# Shaping a Minibinder Against TsaE

A phenylalanine projecting from a loop marked the binding site on the target, the bacterial tRNA threonylcarbamoyladenosine biosynthesis protein TsaE. All structures and binding outcomes described here were predicted by computation rather than measured.

Target sequence: MDQSSETRSPQQTVETARAFAASIRPGDVIALSGPLGAGKTLFARGVIAALQGGLDTFQGSPTFALVQEYLTAAFPVYHFDFYRIRNARELFDIGWDEYCSGRAVCIVEWAERFPEVLPGHTRWVTFEITGDELRVIRFSQPGQRGL

Starting 90-residue binder: SRRRELQKKLIKMDREKASLEDYKEFAKEVREVFSEKDRKFLEAVIEWEGDPGLLAKLLNEVLELGDMSRAKAYEEAHKKDPERFKYLNS

The binder's Tyr74, Ala77 and Phe85 surrounded that phenylalanine, Phe64. From the binder's fourth helix, Lys57 formed a salt bridge with target Asp81, and Glu64 hydrogen-bonded to the backbone of target Leu42. Each trial mutated the parent sequence, meaning the best binder so far.

## 1. Asp14→Leu + Glu64→Asp + Ala73→Gln + Arg84→Tyr

Relative to the parent sequence, this variant was predicted to bind far worse. Leu14 still lay against target Leu36, Gln73 gained a hydrogen bond to the backbone of target Gln59, and Tyr84 traded a salt bridge with target Glu90 for packing against target Arg84. Asp64, one methylene shorter than glutamate, lost the contacts with target Gly39 and Leu42. Insufficient reach was a plausible cause, although no mutation was isolated.

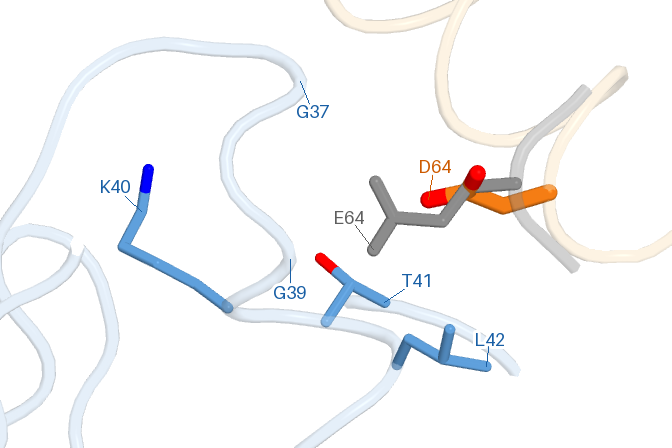
Glu64→Asp, with the old side chain gray, the new one orange, and target Gly37, Gly39, Lys40, Thr41 and Leu42 blue. In every panel, a dashed line is a polar contact in that particular model; some don't hold up in repeat predictions, and the text doesn't count them.

## 2. Lys8→Leu + Ala56→Lys + Lys57→Val + Glu64→Gln

For this variant, predicted affinity fell sharply. No reliable bound arrangement emerged. Valine could reproduce neither Lys57's salt bridge with target Asp81 nor its hydrogen bond to target Thr63, but the other mutations may also have contributed.

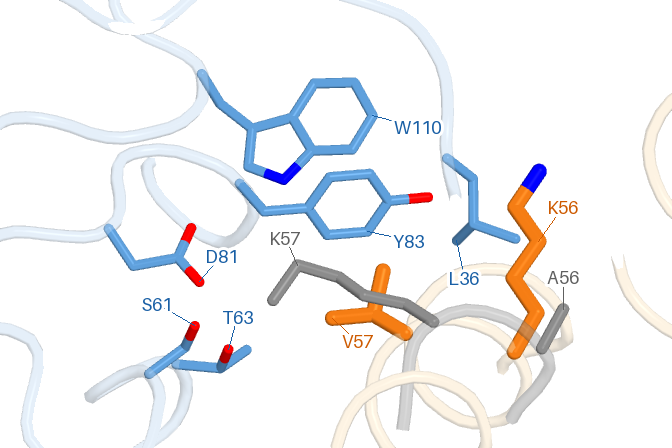
Lys57→Val + Ala56→Lys, with target Leu36, Ser61, Thr63, Asp81, Tyr83 and Trp110.

## 3. Arg31→Met

With Arg31→Met included, the binder was expected to outbind the parent sequence by a wide margin. Neither residue at this second-helix position held any contact with the target. Elsewhere, binder Glu61 gained a hydrogen bond to the backbone of target Ser61 and no longer crowded the like-charged target Asp81, suggesting an indirect effect. Met31 was carried forward.

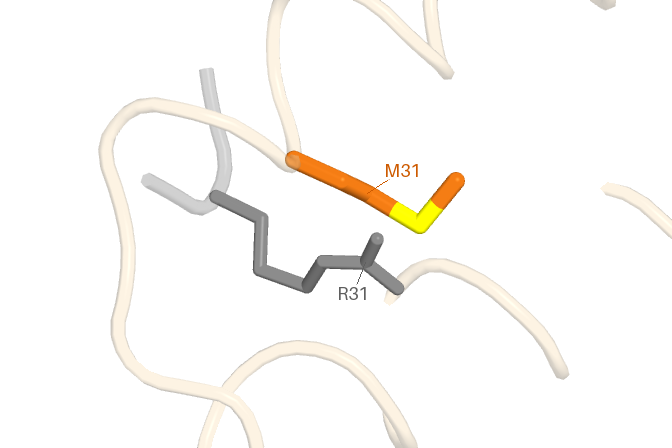
Arg31→Met, with no target residue near enough to draw.

## 4. Lys8→Arg

Lys8→Arg gave approximate parity in predicted affinity. In the first helix, arginine kept the packing against target Asp132 and added a salt bridge with target Glu133. Surface ion pairs compete with water, which may explain the lack of benefit. Lys8 was retained.

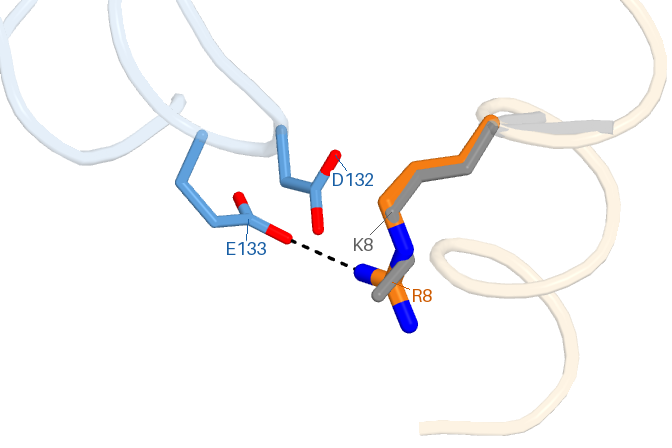
Lys8→Arg beside target Asp132 and Glu133.

## 5. Glu61→Arg + Glu64→Asp + Arg84→Gln + Phe85→Asn

These mutations greatly weakened the modelled association, and the binder could not be placed with confidence. Previously, Glu61 and Glu64 had hydrogen-bonded to the target backbone at Ser61 and Leu42, while Phe85 rested against target Phe64. Charge reversal, shortening and loss of an aromatic ring came together, so their costs could not be separated.

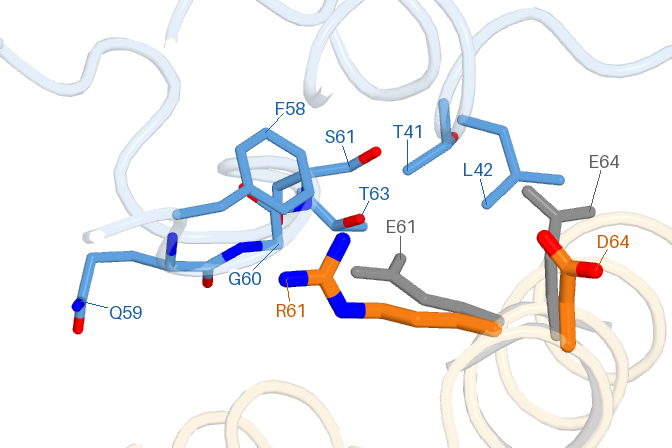
Glu61→Arg + Glu64→Asp, overlaid on the earlier design's pose, with target Thr41, Leu42, Phe58, Gln59, Gly60, Ser61 and Thr63.

## 6. Leu10→Asn

The predicted grip of the Leu10→Asn variant loosened greatly. Leu10, in the first helix, had no lasting target contact, and asparagine only brushed target Leu36. However, binder Arg4 and Lys57 lost their packing against target Pro10 and Trp110, respectively. Asparagine is polar and a poor helix former, so it may have unsettled the structure supporting the interface.

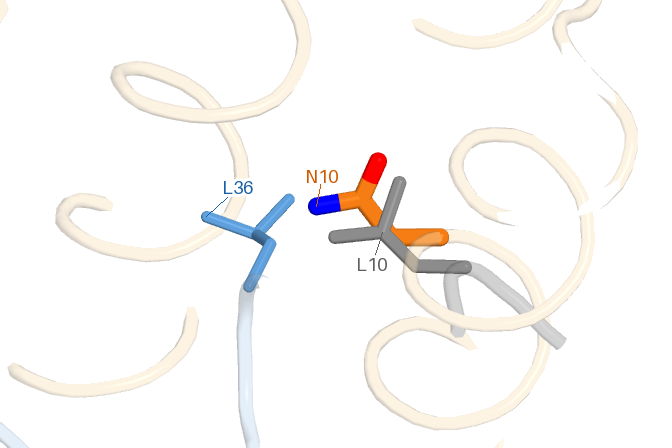
Leu10→Asn near target Leu36.

## 7. Leu54→Ile

Relative to the parent sequence, Leu54→Ile was predicted to bind about the same. This fourth-helix residue stayed against target Tyr83 and Arg84 and newly reached target Phe64, but its backbone hydrogen bond to Tyr83 disappeared. Gains and losses apparently balanced, and Leu54 was retained.

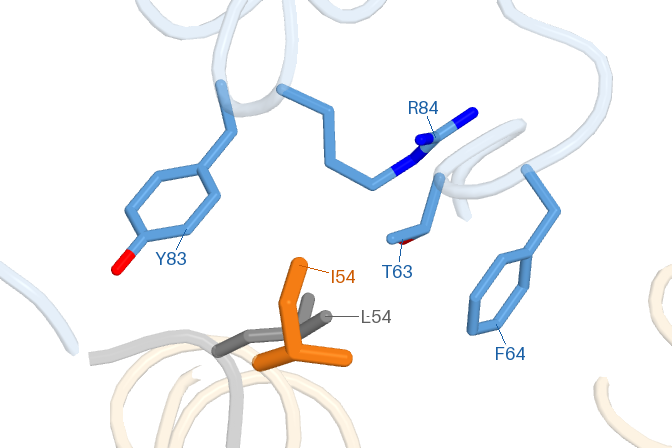
Leu54→Ile among target Thr63, Phe64, Tyr83 and Arg84.

## 8. Leu65→Thr

For the Leu65→Thr variant, computed affinity fell. Leucine, late in the fourth helix, had grazed target Arg45, Phe58 and Gly60, whereas threonine made no persistent contact. Neighbouring binder Glu64 also lost its hydrogen bond to target Leu42, suggesting that the larger hydrophobic side chain helped seat this end of the helix.

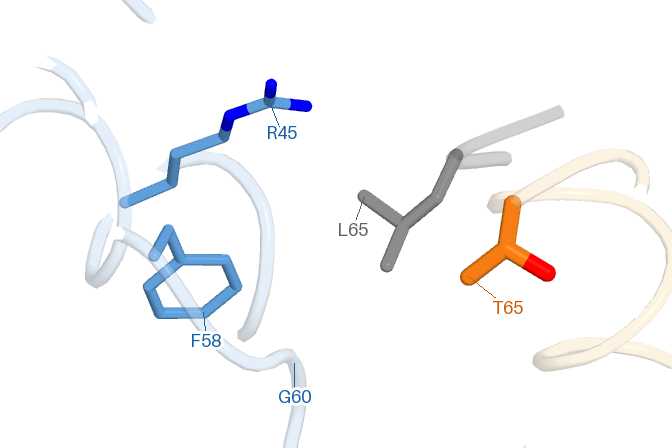
Leu65→Thr with target Arg45, Phe58 and Gly60.

## 9. Leu54→Met

With Leu54→Met included, the binder was expected to underperform the parent sequence. Methionine added packing against target Thr63 and Phe64 but, like isoleucine, lost the backbone hydrogen bond to target Tyr83. This time binder Glu61 also lost its bond to the backbone of target Ser61 and approached target Asp81. The longer side chain may have displaced the helix.

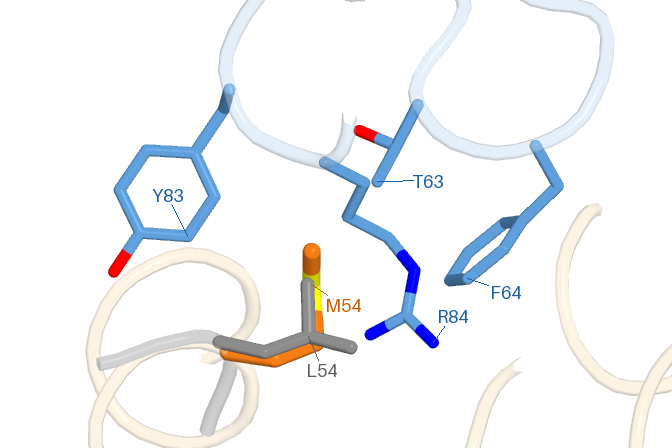
Leu54→Met among target Thr63, Phe64, Tyr83 and Arg84.

## 10. Gly53→Glu

Gly53→Glu brought a loss of predicted affinity. Early in the fourth helix, the glycine backbone had hydrogen-bonded to target Tyr83, a residue that glutamate scarcely contacted. Having no side chain probably allowed the close approach that the bond required.

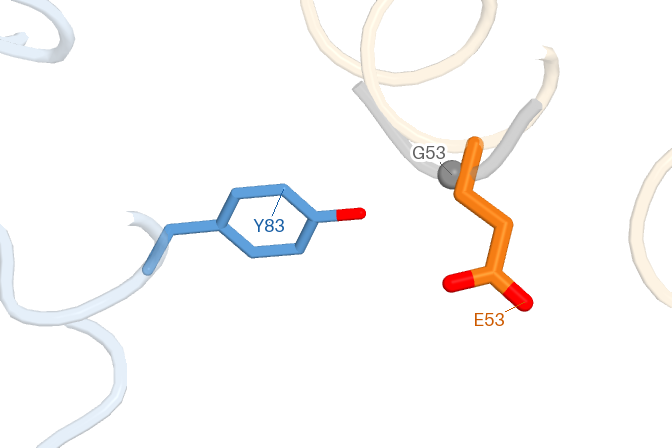
Gly53→Glu beside target Tyr83.

## 11. Glu64→Met

Glu64→Met greatly weakened the modelled association. Methionine lay against target Thr41 and Leu42 but lost the hydrogen bond to the Leu42 backbone. Backbone amides at the start of a helix commonly welcome a carboxylate, and this single mutation suggested that hydrophobic packing was no substitute.

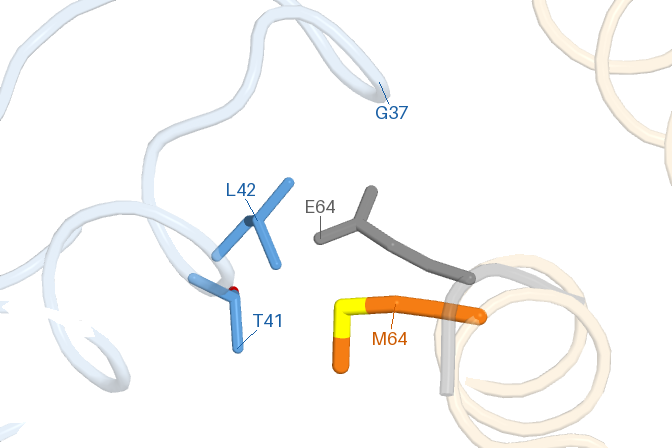
Glu64→Met with target Gly37, Thr41 and Leu42.

## 12. Arg4→Gln + Arg15→Leu + Lys57→Arg + Glu64→Leu

The predicted grip of this variant loosened markedly. Arg57 preserved the polar bonds to target Thr63 and Asp81, and position 15 remained out of contact. Gln4 lost touch with target Pro10, while Leu64 rested on target Thr41 without hydrogen-bonding to the target backbone. That loss echoed trial 11, although it was not isolated here.

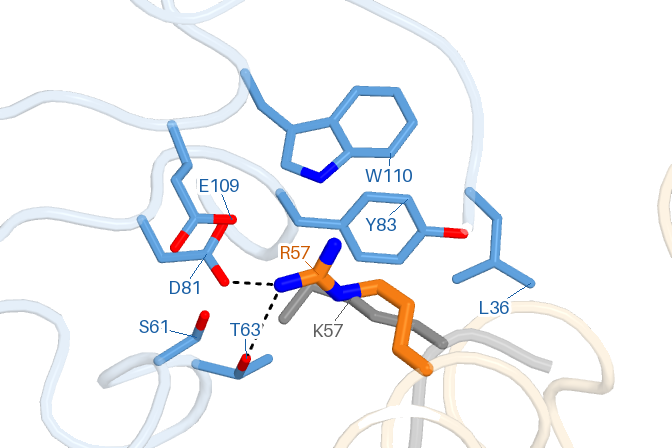
Lys57→Arg with target Leu36, Ser61, Thr63, Asp81, Tyr83, Glu109 and Trp110.

## 13. Lys8→Met + Lys57→Arg + Glu64→Arg + Arg84→Leu

Relative to the parent sequence, this variant was predicted to bind far worse. No dependable complex was obtained. Leu84 removed a positive charge that had been near target Arg84, but Arg64 reversed the charge that had faced the backbone of target Leu42, one possible cause among the four mutations.

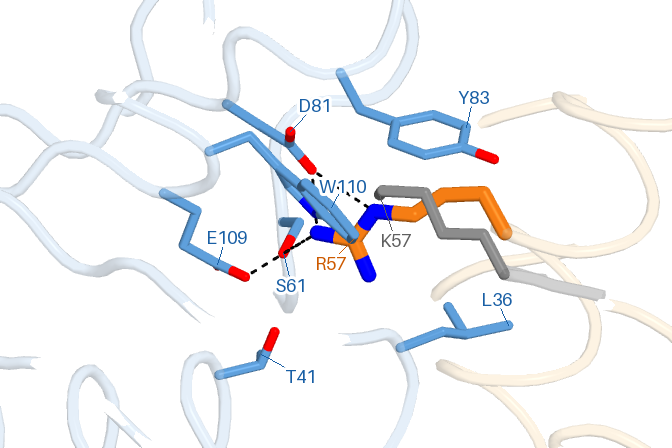
Lys57→Arg with target Leu36, Thr41, Ser61, Asp81, Tyr83, Glu109 and Trp110.

## 14. Asp51→Met

For the Asp51→Met variant, predicted affinity fell. This loop position, previously without stable target contact, now leaned on target Tyr83. Meanwhile, binder Glu61 and Glu64 lost their hydrogen bonds to the target backbone. The new packing apparently did not repay those losses.

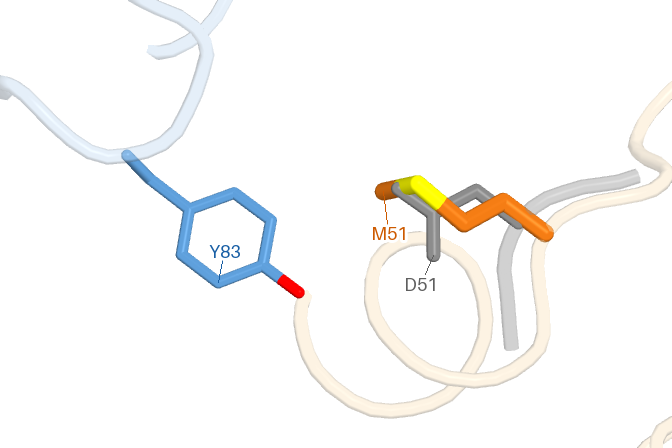
Asp51→Met beside target Tyr83.

## 15. Arg70→Ser

With Arg70→Ser included, the binder was expected to outbind the parent sequence. Arginine, in the fifth helix, had touched target Gly60 and hydrogen-bonded to the backbone of target Gln59. Serine bonded to the backbone of target Ser61 instead, taking over from binder Glu61, which now lay near the acidic target Asp81 and Glu109. A small polar side chain may have fitted this target loop well enough to outweigh that repulsion. Ser70 was carried forward.

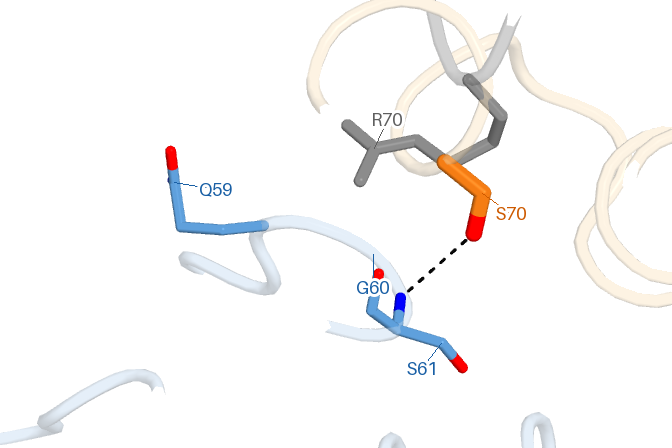
Arg70→Ser with target Gln59, Gly60 and Ser61.

## 16. Lys17→Gly + Glu49→Met + Glu61→Asp + Lys72→Arg

This combination brought a gain in predicted affinity. Positions 17 and 72 remained out of contact, and position 49 lost a glancing contact with target Phe64. Asp61 gave up a hydrogen bond to target Ser61 and most of the packing against target Thr41, but stood clear of target Asp81 and Glu109. Binder Arg84 also regained its salt bridge with target Glu90. Reduced repulsion was a reasonable explanation, though no single mutation could be credited. All four were kept.

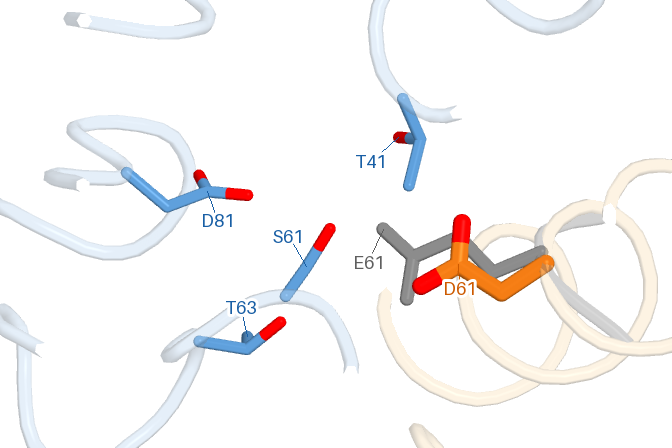
Glu61→Asp with target Thr41, Ser61, Thr63 and Asp81.

## The resulting design

The best design carried Lys17→Gly + Arg31→Met + Glu49→Met + Glu61→Asp + Arg70→Ser + Lys72→Arg and was predicted to bind far better than the starting binder.

Final sequence: SRRRELQKKLIKMDREGASLEDYKEFAKEVMEVFSEKDRKFLEAVIEWMGDPGLLAKLLNDVLELGDMSSARAYEEAHKKDPERFKYLNS

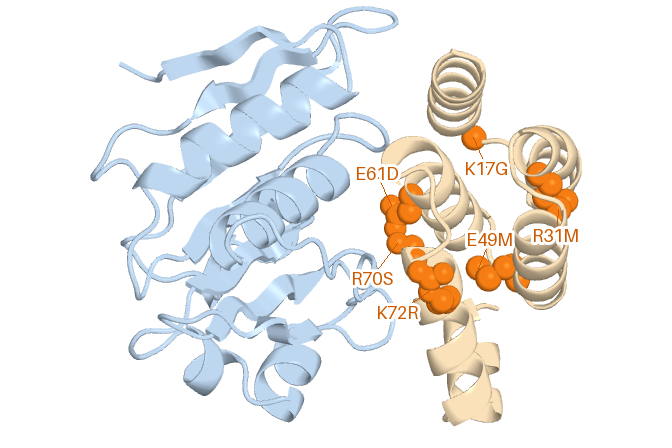
The final complex, with the target pale blue, the binder pale orange, and side chains differing from the start as orange spheres.

The predictions favored an interface carried by the binder's fourth helix: glutamate at 64 reaching the backbone of target Thr41 and Leu42, a long positive side chain at 57 pairing with target Asp81, and glycine at 53 beside target Tyr83. Leucine or isoleucine suited position 54, and leucine suited 65. Binder Tyr74, Ala77, Phe85 and Leu88 enclosed target Phe64, although none was tested alone. Serine was favored at 70, methionine at 31 away from the interface, and, less certainly, the shorter acid at 61.

The predictions argued against replacing binder Glu64, placing small polar residues at 10 or 65, and gaining methionine contacts at 51 or 54 at the expense of backbone hydrogen bonds.